A binder to this site on phosphoribosyl-ATP pyrophosphatase must cover nonpolar side chains while accommodating the charges around them. The largely helical surface mixes aliphatic and aromatic residues with carboxylates, lysines and arginines, which are costly to bury without a partner.

Target sequence: MADDILDRLEATIRSRKDSPAVRSYTASLFFQGRHKIAQKLGEEAVETVIAACSGEDKDIVPEAADLIFHLLILLADAGLSLNDIREELARREGQSGHDEKAGRPLSFRPE

Starting nanobody (VHH): QVQLQESGGGLVQAGGSLRLSCAASGNIYSLYGIGWYRQAPGKEREFVAAIFRRGNTEYADSVKGRFTISRDNAKNTVYLQMNSLKPEDTAVYYCASIMFDYWGQGTQVTVSS

All structures and outcomes here are computed, and none has been measured. Numbering runs sequentially along each chain rather than by an antibody scheme. Each round modifies the best design so far and is compared with it.

## Round 1

Y29A+Y32H+R53L+D101S is expected to enhance affinity. In CDR2, L53 trades arginine's salt bridges to target E63 and D66 for packing against D59, P62 and E63. In CDR1, H32 only grazes target D66, where tyrosine also met Y25, F69 and H70; position 29 has no stable contact either way. In CDR3, S101 gives up a salt bridge to target R16.

The nanobody also shifts, bringing its framework E44 and E46 against target R23 and V22, respectively. This may offset the losses, though no single substitution can be credited. All four are carried forward.

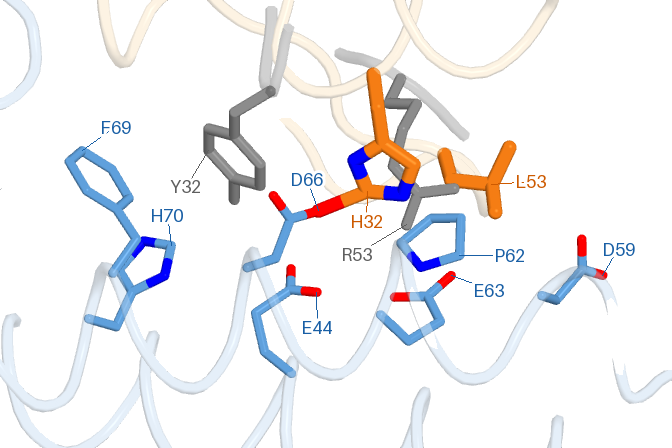
Y32H and R53L near target P62, E63 and D66, with old side chains gray, new ones orange and target residues blue. Each close-up shows one of several predicted models, with close polar atoms joined by dashes; a bond that most other predictions lack is treated as absent in the text.

## Round 2

With H32Y+R54K+M99L+F100Y, the modelled interaction gets much weaker. The variant cannot be placed reliably, so its contacts are unknown. Disturbing R54's salt bridges to target E47, D59 and E63 could contribute, as could adding a hydroxyl beside nonpolar target I5 and L9.

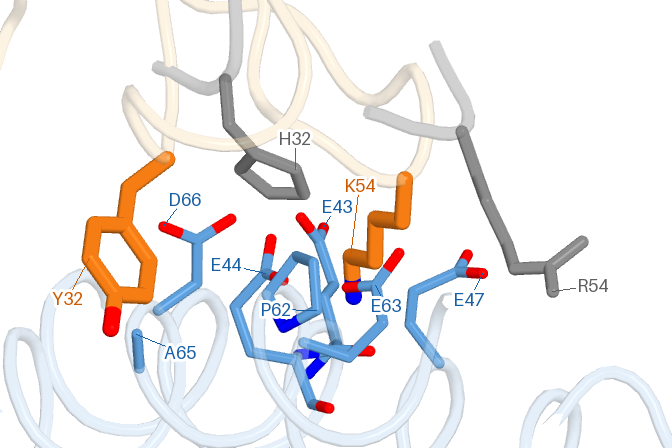
R54K and H32Y, overlaid on the earlier pose, near target E47, E63 and D66.

## Round 3

L53R+N56R+M99W+S101D is expected to reduce affinity. Salt bridges form from R53 to target D59, from R56 to target E43, E44 and E47, and from D101 to target R16. However, the arginines also approach target K58 and K40, and W99 loses methionine's contact with target L9. Repulsion and poorer packing may outweigh the new ion pairs.

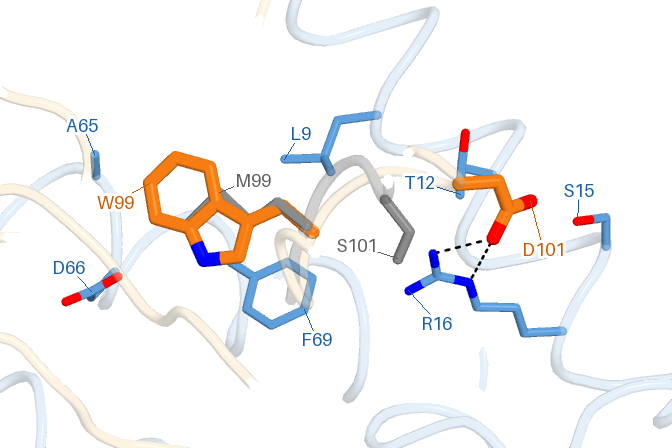
M99W and S101D near target L9, R16 and F69.

## Round 4

L53I alone weakens the modelled interaction. Isoleucine keeps target P62 but loses D59 and E63, and the neighbouring binder R54 loses its salt bridge to target D59. Since these side chains are isomers, shape is the likely cause: branching nearer the backbone seems to fit less well.

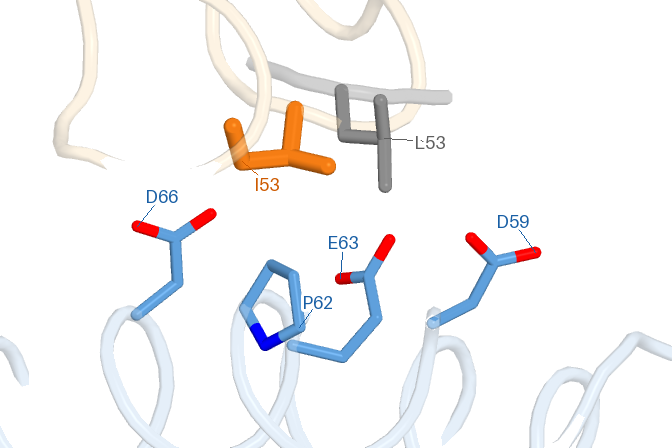
L53I beside target D59, P62 and E63.

## Round 5

A large drop in predicted affinity follows F100Q. Phenylalanine rests against target I5 and L9, whereas glutamine leaves them and hydrogen-bonds to target R16. Binder I98 also loses its backbone hydrogen bond to that arginine. A polar contact appears to be poor compensation for uncovering a hydrophobic patch.

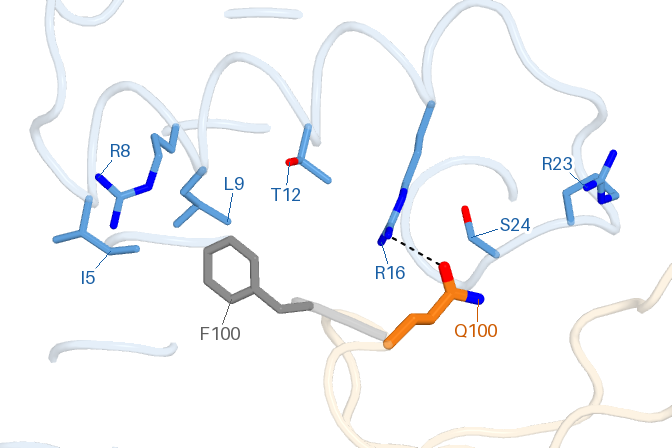
F100Q with target I5, L9 and R16.

## Round 6

F52Y+L53E+M99E+F100I is expected to reduce affinity sharply. No dependable pose emerges. The glutamates replace nonpolar residues that lay against target D59 and E63 (position 53) and D66 (position 99), so charge repulsion is a plausible contributor.

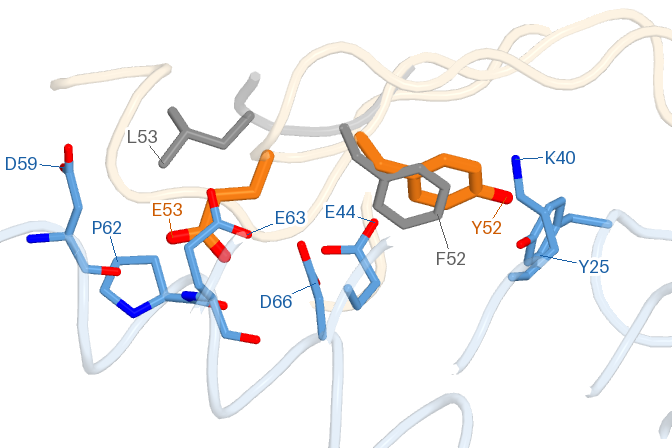
F52Y and L53E, superimposed on the earlier pose, near target Y25, D59 and E63.

## Round 7

The modelled interaction becomes far weaker with H32S+L53V+R54E+N56Y. Position 54 exchanges its salt bridges for a negative charge near target E44, E63 and D66, probably a substantial penalty. The shorter V53 only brushes the target, and S32 remains marginal. Y56 hydrogen-bonds to target E47, apparently without making up the difference.

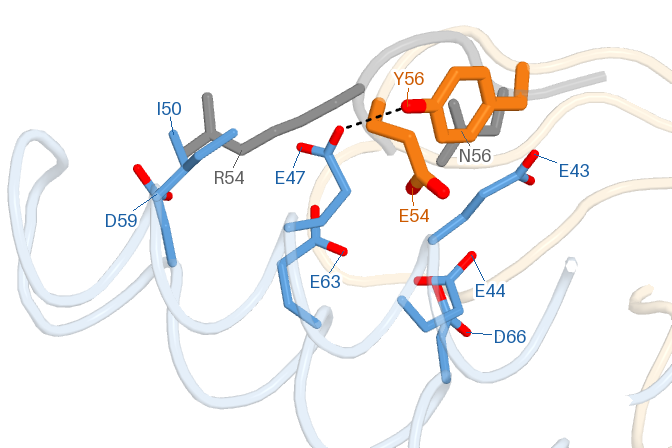
R54E and N56Y among target E44, E47, E63 and D66.

## Round 8

F52I+R54L+N56S+F100L greatly lowers predicted affinity. The set removes rings that met target Y25 and H70 (position 52) and I5 and L9 (position 100), along with R54's positive charge. With the binding geometry unresolved, these costs cannot be separated.

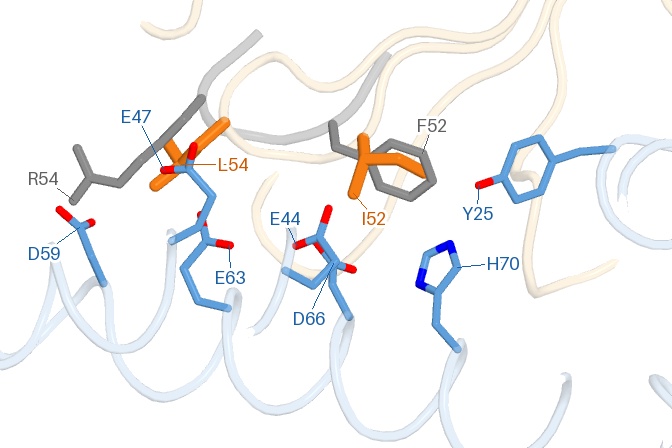
F52I and R54L with target Y25, E47, E63 and H70.

## Round 9

For F52L+N56R+I98V+S101A, affinity is expected to fall steeply. Valine shortens a side chain that lay against target Y25 and F69, and leucine reshapes another beside Y25. Looser packing is possible, but the pose is too uncertain to show it.

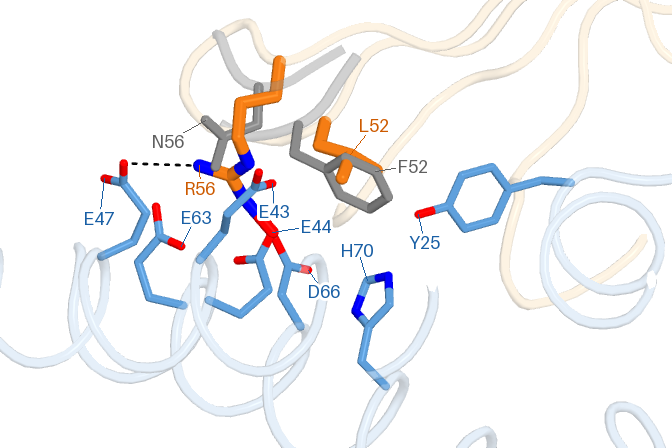
N56R and F52L with target Y25, E43, E44 and H70.

## Round 10

H32Y+N56R+M99W+S101D makes the modelled interaction weaker. Y32 finds no lasting partner. As in round 3, R56 and D101 form salt bridges, while R56 nears target K40 and W99 leaves target L9. Framework contacts around target V22 and R23 also rearrange. Because L53 is retained here, the setback does not require arginine at that position.

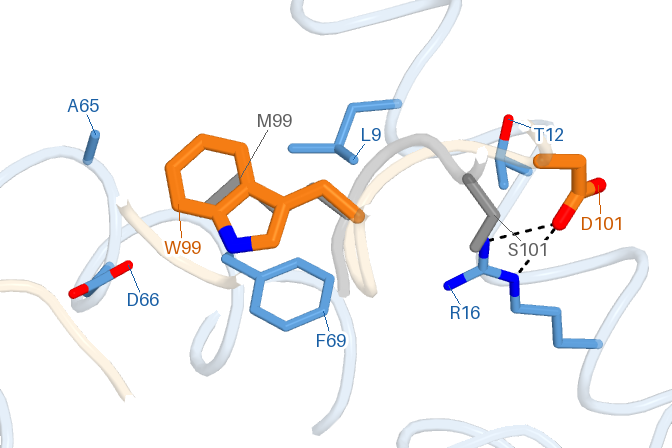
M99W and S101D beside target R16, A65, D66 and F69.

## Round 11

H32Y+F52L+R54K+F100W is expected to reduce affinity. Y32 settles against target P62 and D66, and W100 keeps target I5 and L9 while reaching R8. Yet L52 makes only glancing contacts, and K54 retains the salt bridge to target D59 but not those to E47 and E63. The CDR2 losses may outweigh the gains elsewhere.

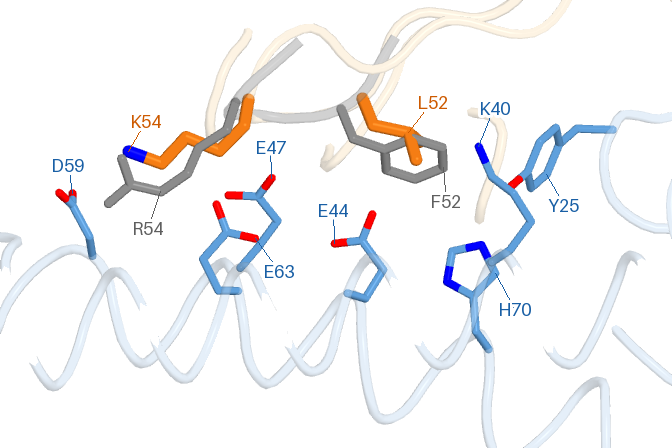
R54K and F52L near target Y25, E47, D59 and E63.

## Round 12

With F52M, the modelled interaction gets stronger. Methionine preserves the ring's contacts with target D66 and H70 and exchanges target Y25 for target E44. Its flexible, unbranched chain may follow this polar surface better than a rigid ring does. F52M joins the best design so far.

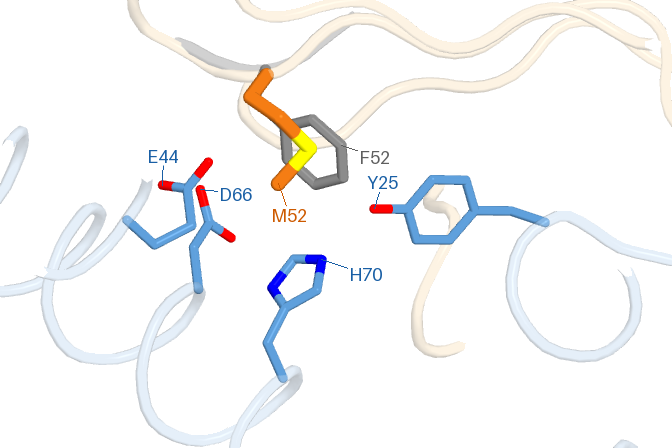
F52M among target Y25, E44, D66 and H70.

## Round 13

L53I+E58R+I98T+F100L is expected to reduce affinity greatly. Binder E58 had formed salt bridges with target K36 and K40 and a hydrogen bond with Q32. Arginine would probably be repelled there, although no reliable pose confirms this, and L53I was already unfavourable alone.

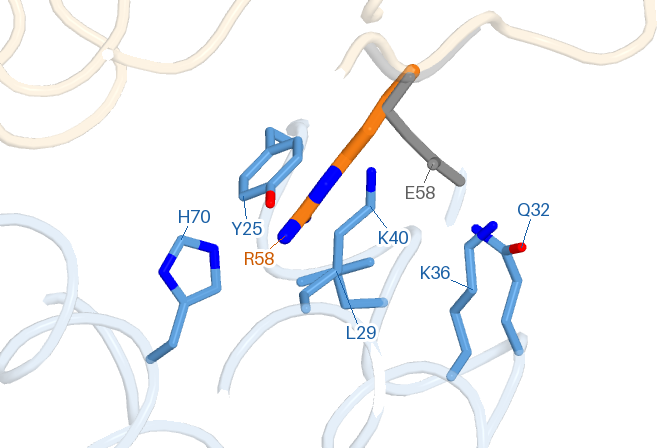
E58R, laid onto the earlier pose, near target Q32, K36 and K40.

## Round 14

N56G+T57D+I98R+F100H leaves the modelled interaction much weaker. The nanobody has no convincing placement. Arginine introduces charge where isoleucine met target Y25 and F69, and histidine offers target I5 and L9 a more polar ring. Either could undermine CDR3 packing.

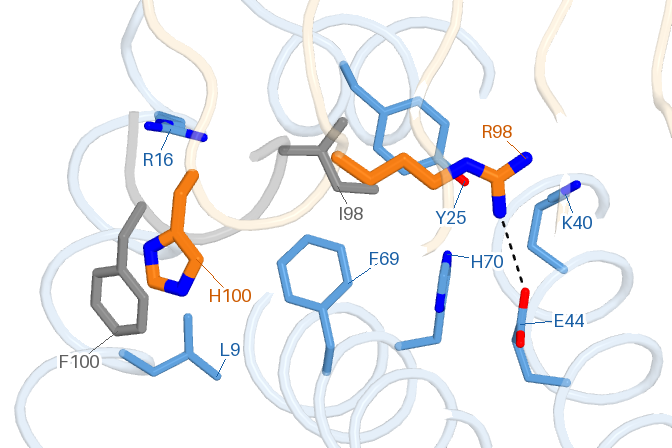
I98R and F100H with target L9, R16, Y25 and F69.

## Round 15

Predicted affinity falls sharply with S101K. Both serine and lysine merely skim target R16, so the contacts do not explain the result. Longer-range repulsion between the positive charges is one possibility.

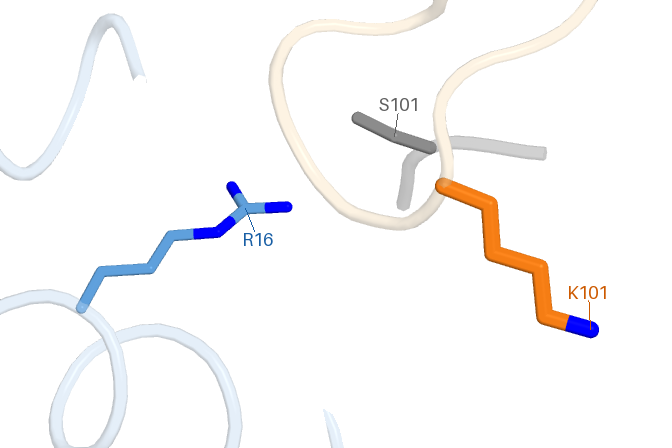
S101K beside target R16.

## Round 16

I98Y is expected to reduce affinity. Tyrosine keeps the contacts with target R16, Y25 and F69 and adds a hydrogen bond to D66. In CDR2, however, M52, N56 and T57 lose contacts with target H70, E43 and K40, respectively. Accommodating the larger ring seems to cost the neighbouring loop its fit.

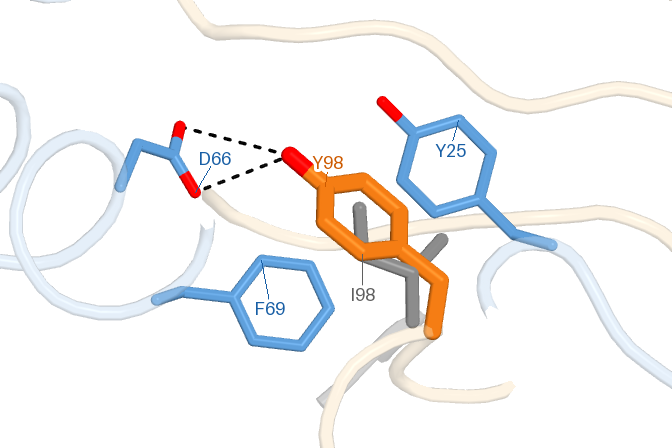
I98Y with target Y25, D66 and F69.

## Round 17

With G33S+L53V+T57V+I98Q, the modelled interaction gets far weaker. S33 and the backbone of V53 gain hydrogen bonds to target D66. Meanwhile V57 loses the backbone hydrogen bond to target K40, and Q98 keeps target Y25 but loses R16 and F69. The added polar contacts apparently cannot repay these losses.

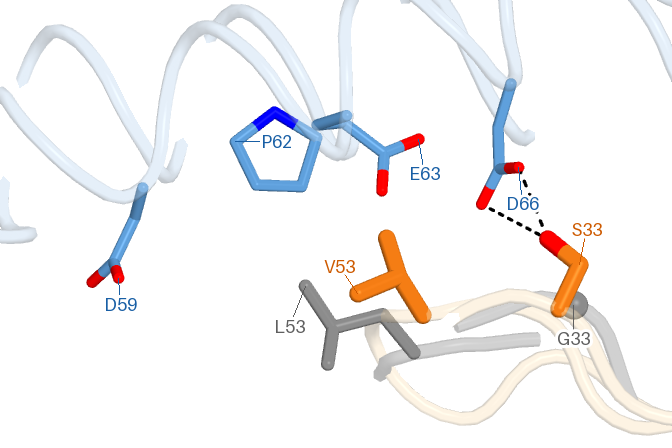
L53V and G33S near target P62, E63 and D66.

## What the target wants

The best design overall carries Y29A+Y32H+F52M+R53L+D101S, from rounds 1 and 12. It is predicted to bind much more strongly than the starting nanobody, with moderate confidence in the modelled interface.

Final sequence: QVQLQESGGGLVQAGGSLRLSCAASGNIASLHGIGWYRQAPGKEREFVAAIMLRGNTEYADSVKGRFTISRDNAKNTVYLQMNSLKPEDTAVYYCASIMFSYWGQGTQVTVSS

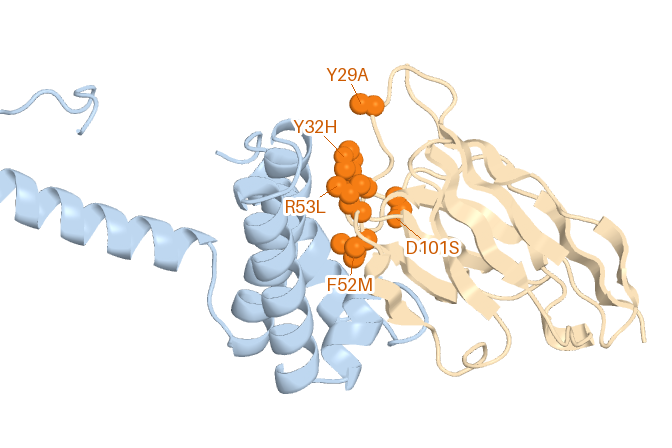
The final complex, with the target pale blue, the binder pale orange and side chains that differ from the start as orange spheres.

The predictions favour a hydrophobic CDR3: I98 against target Y25 and F69, M99 against target L9 and F69, and F100 against target I5 and L9. The loop's backbone supplies hydrogen bonds to target R16, and small, neutral serine suits position 101.

In CDR2, they favour flexible methionine at 52 and leucine at 53, with charges matched to their surroundings: R54 toward target E47 and E63, and E58 toward target K36 and K40. Neutral N56 fits where acidic and basic target residues meet, and framework positions 44 to 47 hold the target loop around V22 and R23.

Single substitutions argue against glutamine at 100, lysine at 101, tyrosine at 98 and isoleucine at 53. Charge reversals at 54 and 58 also look unfavourable, though they occur only in combinations. Extra salt bridges or hydrogen bonds are not predicted to help when they come at the expense of existing packing.